# Fitting a helical minibinder to a DUF1573 protein

The surface our binder covers is made mostly of loops, where prolines and small hydrophobic side chains lie among polar and charged ones. It belongs to a DUF1573 domain-containing protein from Bacteroidota, and the binder, 85 residues long, meets it with two helices.

Target sequence: MKKIIFAVLFICAGATATMAQEKEQNTPVPQAKFSELRHQFGNIPQGVPATTIFTFENKGKTPLVIETATATCGCTTPVYPKKPILAGKKGEIKVTYNAAAVGHFVRSVDVKFAQAQRPVNLSIEGTVDEKK

Starting binder: GKIREIIRAIIEEIFSAIINAIYERKKEEKREKREKEGGEEGEEGVEEEIEEAVADELADDAKILIAFLKALEEALVERIEKLLS

Structure prediction before any mutation:
């Protein structure tokens, strides 16, 4: 316990100075590398929820933490891991669309990582066919 | 504004440093516990097992740290803006 508190104090002081001096490491290159940012469901039946999984890899050196995942509407439900994604490992974000409204849709999910200033925008798209 | 962006950038760096420090400490603790209990030295599978177990435990630590640092961000922004007004 004492060793970690002591090390954290030194790391924080060093990290603060480095961050103030090194703009290159502050560029908005996401630590999380997604394989795709947009999923196409195609035609789906009304009232049958459609689900996809967005996969990402932690390209950084520290555990990657998802702070929250926020949908633009209640029709879209993201599920994300609460467990940190270790360096070099992959994480998954499950996105489910309820398909209640007939017609074409484009919906977004903003994934905020604790270590990133801007969220990553994921999108799903498709067409809900009227039920027979 | 600009003050919030600067403070947030600093706090995000602090978050990464602290969460990594906690992760490393928990790994060390699990290695020591395994040795005390007479655990075998299955070199490859053992390390991955320890890392996954620590990642599970780290979820609560990360949640608490996020909440604390968000409160700190708000307090610092509010205080600094008040001092500059």
């Amino acid at each position: 316990m004492k060793k970690i508190i002591f090390a954290v104090l030194f790391i924080c002081a060093g990290a603060t100075a480095t961050m103030a001096q090194e703009k290159e490491q502050n560029t908005p290159v996401p630590q999380a590398k997604f394989s795709e940012l947009r999923h196409q469901f195609g035609n789906i039946p009304q009232g049958v929820p459609a689900t996809t999984i967005f996969t990402f890899e932690n390209k950084g050196k520290t555990p990657l933490v998802i702070e929250t995942a926020t949908a633009t509407c209640g029709c879209t439900t993201p599920v994300y891991p609460k467990k940190p994604i270790l360096a070099g490992k992959k994480g998954e974000i499950k996105v489910t669309y309820n398909a209640a409204a007939v017609g074409h849709f484009v919906r977004s999910v903003d994934v905020k990582f604790a270590q990133a200033q801007r969220p990553v925008n994921l999108s799903i798209e498709g067409t809900v066919d009227e039920k027979k | 504004g600009k003050i919030r962006e600067i403070i947030r950038a600093i706090i995000e760096e602090i978050f990464s440093a602290i969460i990594n420090a906690i992760y490393e400490r928990k790994k060390e603790e699990k290695r020591e516990k395994r040795e005390k209990e007479g655990g075998e030295e299955g070199e490859e599978g053992v390390e991955e097992e320890i890392e996954e177990a620590v990642a599970d435990e780290l979820a609560d630590d990360a949640k608490i740290l996020i909440a604390f640092l968000k409160a700190l961000e708000e307090a610092l922004v509010e205080r600094i803006e008040k001092l500059l007004s």

All structures and outcomes here are predictions from a model, and none has been checked by experiment. In each round, a script mutates the working design, meaning the best binder so far, and the variant is compared with it.

## 1. I19L

Problem: Binder I19, in the first helix, only grazes target P63 and Q115. Does its isomer leucine fit differently?

Solution: I19L is predicted to be tolerated, with no gain, and is not kept. Leucine brushes target P63 and V65, trading one light touch for another.

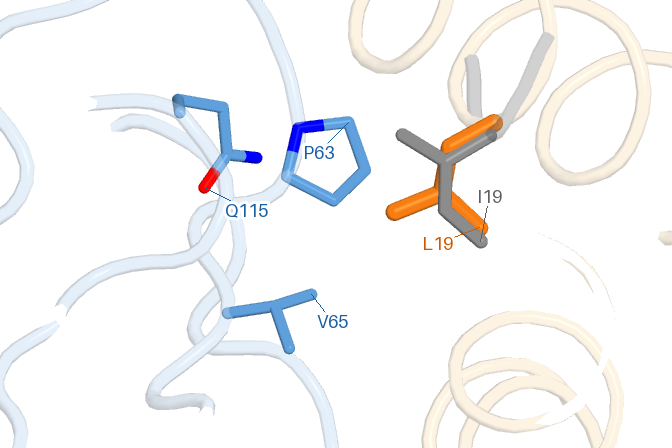
I19L near target P63, V65 and Q115, with the old side chain in gray, the new one in orange and target residues in blue. Each close-up shows one of several predicted models, with close polar atoms joined by dashes; a bond that most other predictions lack is treated as absent in the text.

## 2. A62H

Problem: In the second helix, binder A62 rests against target V65. What happens with histidine here?

Solution: A62H is predicted to impair binding severely, and the model cannot place the binder reliably. A bulky, polar ring probably has no room where a methyl group meets valine.

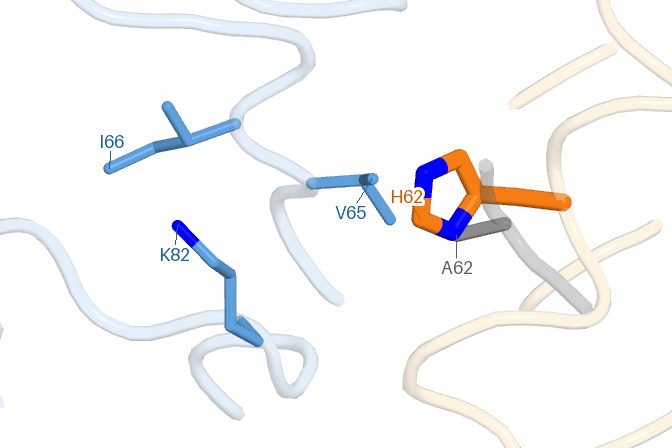
A62H with target V65, I66 and K82.

## 3. F15S

Problem: Binder F15 lies against target V65, A114 and Q115. Can serine take its place?

Solution: F15S ranks far worse and yields no dependable pose. A small hydroxyl side chain presumably leaves bare the largely nonpolar patch that the ring covers.

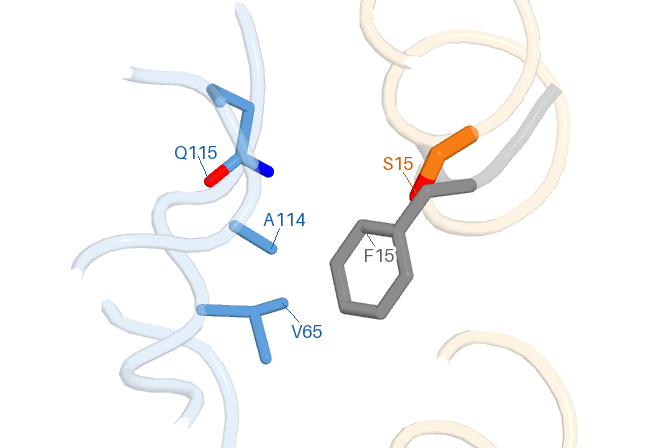
F15S with target V65, A114 and Q115.

## 4. A17P

Problem: Binder A17 has no lasting contact with the target. How does proline do at this first-helix position?

Solution: A17P is predicted to be very damaging, leaving the binding mode uncertain. Proline lacks the amide hydrogen that a helix needs, so it likely distorts the helix carrying F15.

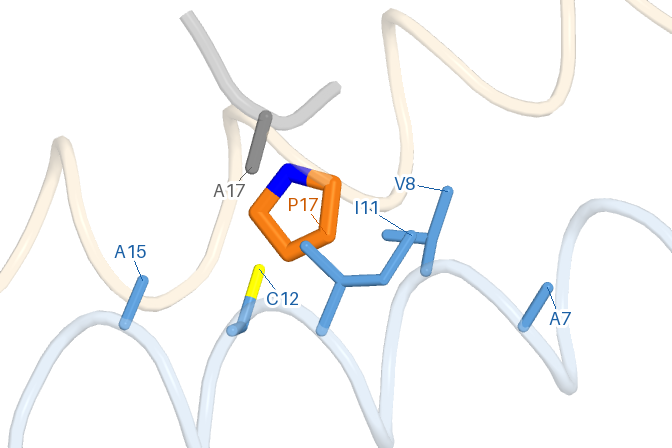
A17P laid onto the earlier design's pose, with target A7, V8, I11, C12 and A15.

## 5. I11N

Problem: Binder I11, also in the first helix, makes no consistent target contact. Does a polar asparagine change anything?

Solution: I11N is predicted to improve binding and becomes the working design. N11 has no regular partner on the target either, so its contacts do not explain the gain. The effect may be indirect, through how the helix sits.

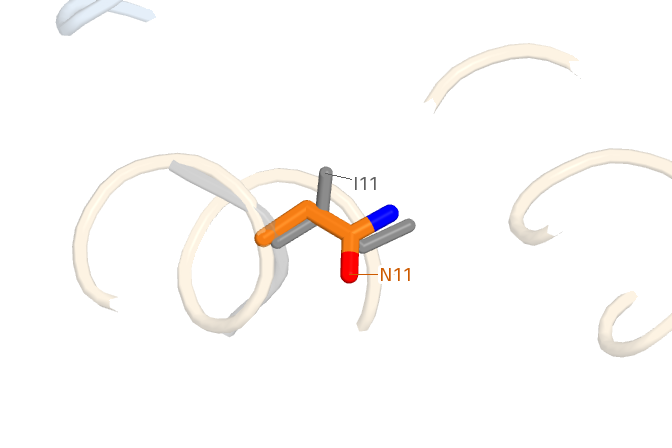
I11N, with no target residue close enough to be drawn.

## 6. I19L

Problem: With N11 in place, binder I19 sits against target P63. How does leucine compare in this setting?

Solution: I19L ranks about level, so isoleucine stays. Leucine again just skims target P63 and V65, suggesting that either aliphatic shape is acceptable.

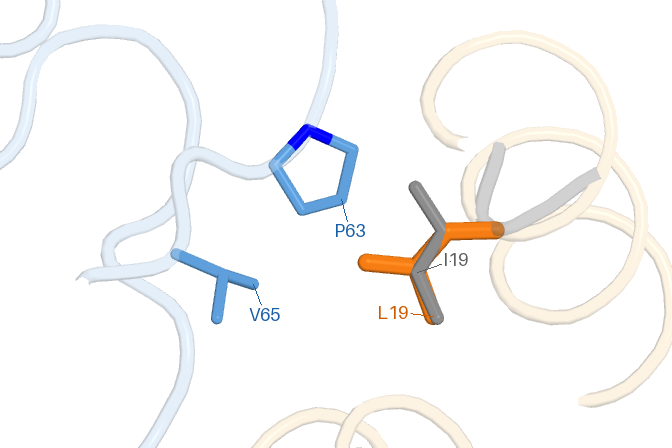
I19L with target P63 and V65, the old binder laid onto the new pose.

## 7. I19F

Problem: Aromatic rings often stack on prolines. What does phenylalanine do in place of binder I19, which touches target P63?

Solution: The I19F variant is expected to be a much weaker binder, and no convincing pose emerges. The ring may be too large for a space that accepts isoleucine or leucine.

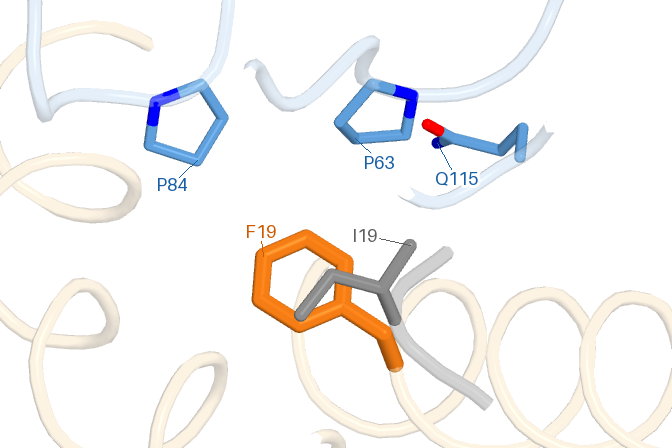
I19F laid onto the earlier design's pose, with target P63, P84 and Q115.

## 8. E12N

Problem: Binder E12 now lies along target Q115, A116 and Q117, hydrogen bonding to the backbone of Q117. What about the shorter, neutral asparagine?

Solution: E12N is predicted to boost binding greatly and joins I11N in the working design. N12 still lies against target Q115 and A116 and hydrogen bonds to Q117. Binder E5 and the backbone of binder A9 also gain hydrogen bonds to Q117. The compact amide appears to let this stretch of helix settle against the loop.

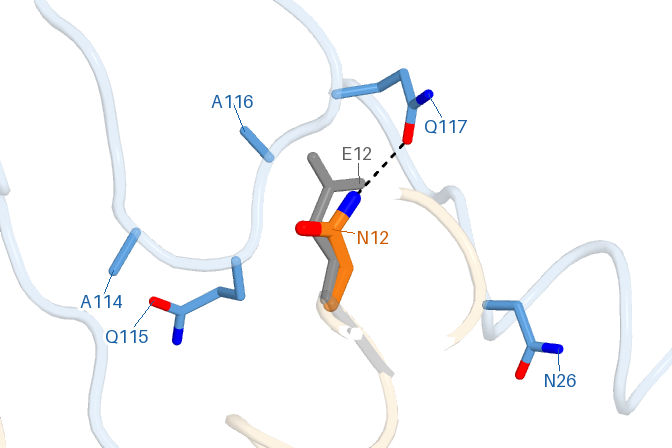
E12N with target N26 and A114 through Q117, the old binder laid onto the new pose.

## 9. E5D

Problem: Binder E5 hydrogen bonds to target Q117 through both backbone and side chain, and forms a salt bridge with target R118. Does the acid's length matter?

Solution: E5D is predicted to be tolerated, but offers no advantage and is left behind. Aspartate retains only the backbone bond, which suggests that glutamate's side-chain contacts are dispensable.

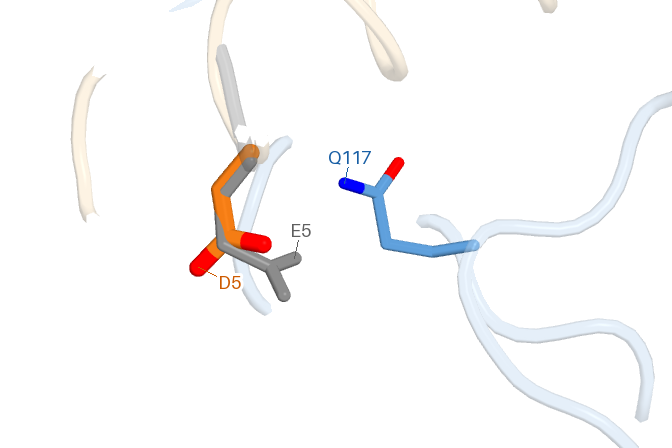
E5D with target Q117, the old binder laid onto the new pose.

## 10. N12S

Problem: Binder N12 touches target Q115 and A116 and hydrogen bonds to Q117. Can a smaller polar residue do the same?

Solution: N12S ranks worse. Serine touches only target Q115, and binder E5, R8 and A9 all lose contacts with Q117. Binder E48 newly pairs with target K89, and binder K70 presses on target E67, but neither compensates. Serine seems too short to organize the contacts around Q117.

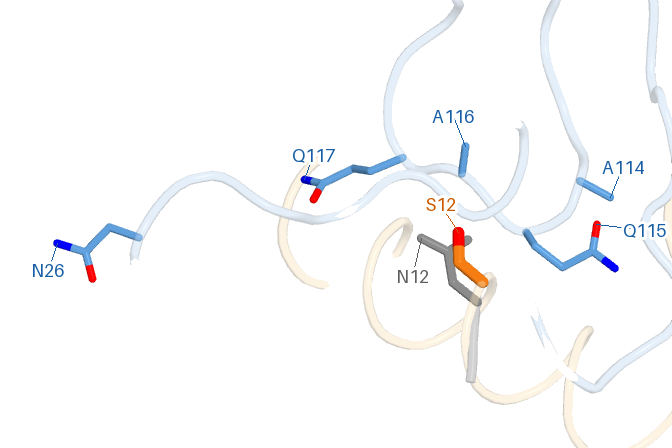
N12S with target N26 and A114 through Q117.

## 11. A55L

Problem: Binder A55, in the second helix, nestles against target K83 and L86. What does a larger hydrophobic side chain do?

Solution: A55L is predicted to diminish binding. Leucine keeps both partners, and binder A59 and I66 gain contacts with target K82 and V65, respectively. However, binder E5 and R8 let go of target Q117, and binder K70 approaches the like-charged target K112. The added bulk may nudge the whole binder out of position.

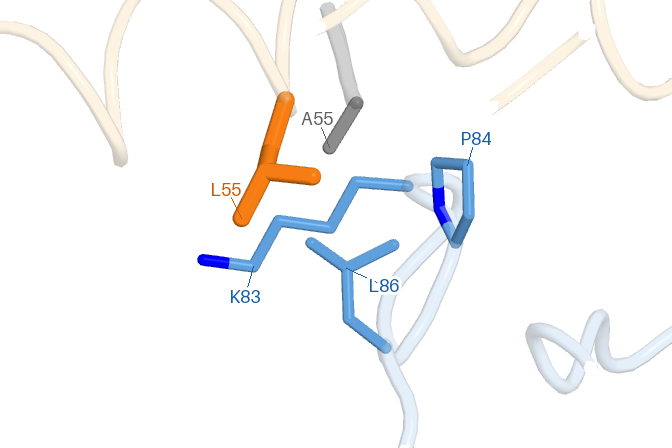
A55L with target K83, P84 and L86.

## 12. I19F

Problem: Binder I19 still contacts target P63. How does phenylalanine fare now that N12 is present?

Solution: I19F is predicted to impair binding sharply. The ring reaches target P63 and P84, but the pose shifts. Although the second helix picks up contacts, binder E5, A9 and N12 lose hydrogen bonds to target Q117. Making room for the ring apparently costs more than it returns.

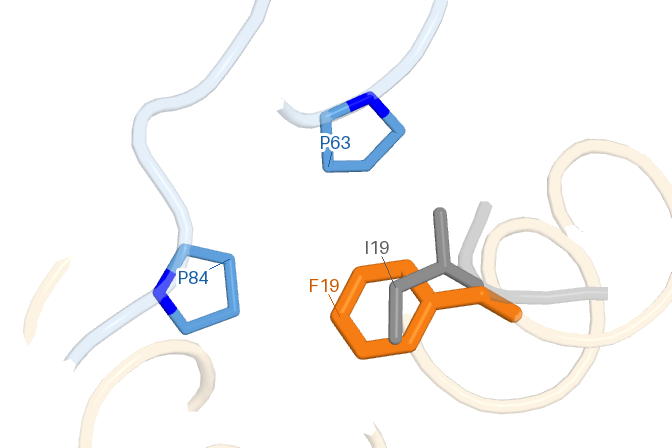
I19F with target P63 and P84, the old binder laid onto the new pose.

## 13. E28A

Problem: Binder E28, late in the first helix, has no persistent target contact. Does replacing it with alanine matter?

Solution: E28A is predicted to leave binding essentially unchanged and is not adopted. Alanine also stays clear of the target, as expected outside the interface. A salt bridge appears between binder E48 and target K89, without evident benefit.

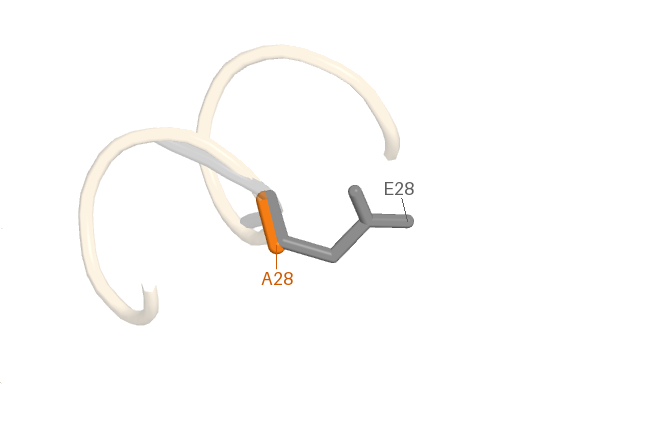
E28A, the old binder laid onto the new pose, with no target residue near enough to be drawn.

## 14. E5K

Problem: Binder E5 engages target Q117 and R118. What follows from reversing its charge?

Solution: E5K is predicted to be damaging, even though binder E48 pairs with target K89. Like aspartate, lysine keeps only the backbone bond to target Q117. Since aspartate is tolerated, the likelier cause is a positive charge near target R118.

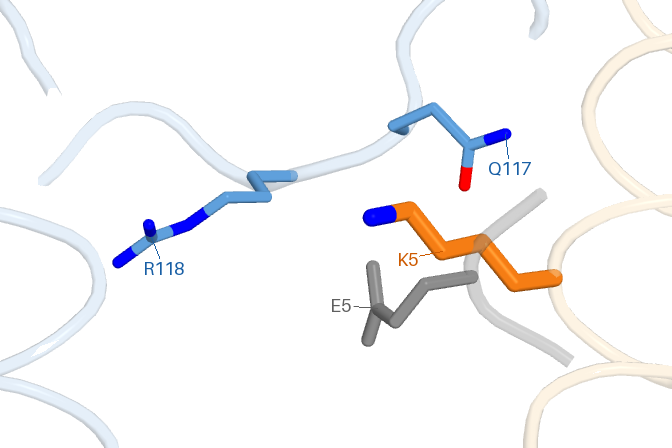
E5K with target Q117 and R118.

## 15. F15S

Problem: Binder F15 still covers target V65, A114 and Q115. How does serine do alongside N11 and N12?

Solution: F15S ranks far below the working design. Serine hardly reaches target A114 and Q115 and misses V65. Binder N12 gains a hydrogen bond to the backbone of target A116, and binder I66 meets target V65, but these seem poor substitutes for the ring.

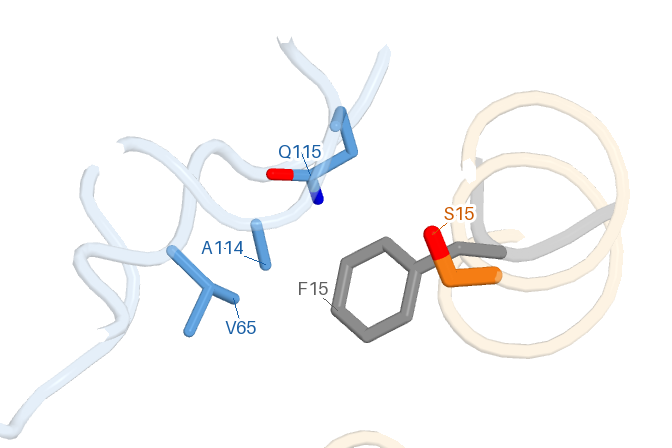
F15S with target V65, A114 and Q115.

## 16. N12K

Problem: Binder N12 sits against target Q115 and A116, with a hydrogen bond to Q117. How does a long, positive lysine compare?

Solution: The N12K variant is expected to be a weaker binder. Lysine preserves the packing but not the hydrogen bond, and binder R8 loses touch with target Q117. With glutamate and serine also behind, the position seems to prefer a neutral amide of asparagine's length.

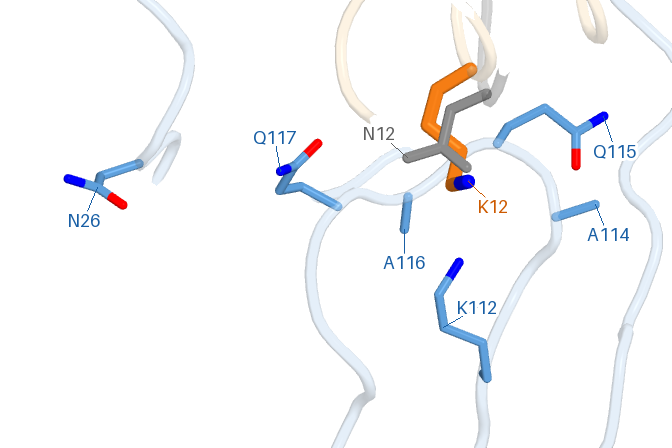
N12K with target N26, K112 and A114 through Q117.

## 17. F15L

Problem: Binder F15 spans target V65, A114 and Q115. Can leucine, hydrophobic but smaller, fill that role?

Solution: F15L is predicted to diminish binding substantially. Leucine holds target A114 and Q115 but not V65, and the binder shifts. New contacts form elsewhere, while binder E5 and R8 part from target Q117. Both leucine and serine miss V65, so the ring's reach probably matters as well as its hydrophobicity.

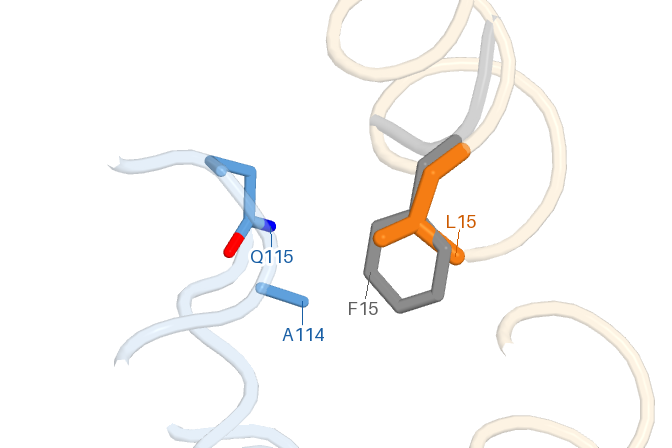
F15L with target A114 and Q115, the old binder laid onto the new pose.

## 18. N20T

Problem: In the first helix, binder N20 lies against target T62 and P63. What happens with threonine, another small polar residue?

Solution: N20T ranks far worse. Threonine only grazes those residues, and binder E5 loses a hydrogen bond to target Q117. Its shorter, beta-branched side chain may follow the loop less closely.

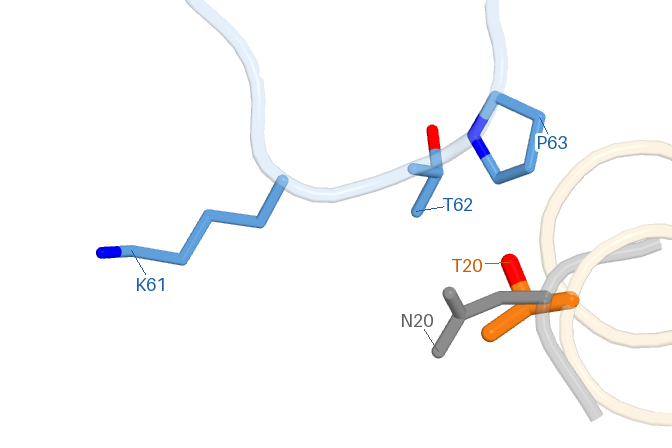
N20T with target K61, T62 and P63.

## 19. E51V

Problem: Binder E51, in the second helix, makes only glancing contact with target L86. How does valine suit that hydrophobic neighbor?

Solution: E51V is predicted to impair binding. Valine does pack against target L86, and binder E48 pairs with target K89, so the contacts leave the loss unexplained. Valine's modest helix propensity, or the removal of an acid near target lysines, could contribute.

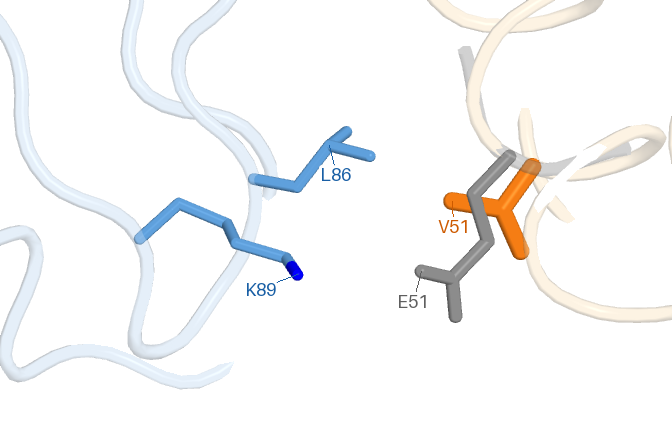
E51V with target L86 and K89.

## What this target wants

The best design carries I11N and E12N and ranks far above the start, with a confidently predicted interface.

Final binder: GKIREIIRAINNEIFSAIINAIYERKKEEKREKREKEGGEEGEEGVEEEIEEAVADELADDAKILIAFLKALEEALVERIEKLLS

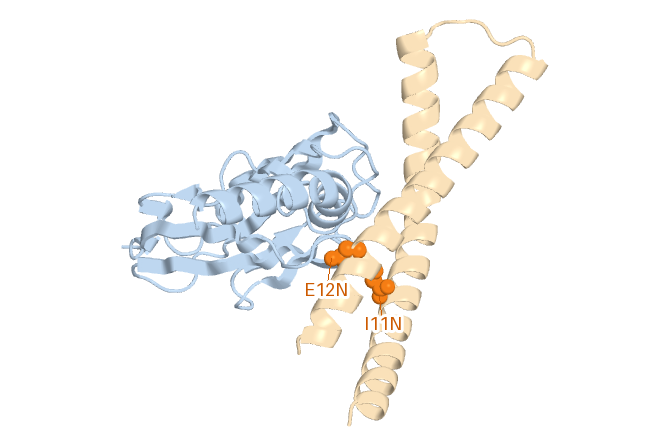
The final complex, with the target in pale blue, the binder in pale orange and the side chains that differ from the start as orange spheres.

On the binder's first helix, the predictions favor phenylalanine at 15 to span target V65, A114 and Q115. They favor asparagine at 12, which joins binder E5, R8 and A9 around target Q117, and asparagine at 20 against target T62 and P63. Position 19 suits isoleucine or leucine, and position 5 either acid. Asparagine is preferred to isoleucine at 11, for unclear reasons.

On the second helix, the predictions favor small alanines at 55 and 62, and glutamate over valine at 51. Binder E52 and D56 pair with target K83, and binder K70 with target E67, while binder Y23, L58 and I66 add packing. These six residues are never mutated, so their importance is untested.

The predictions argue against extra bulk at 19, 55 or 62, a smaller residue at 15, lysine at 5 or 12, and proline within the first helix. A new local contact is not enough: several variants that gain one while loosening the hold on target Q117 are expected to bind more weakly.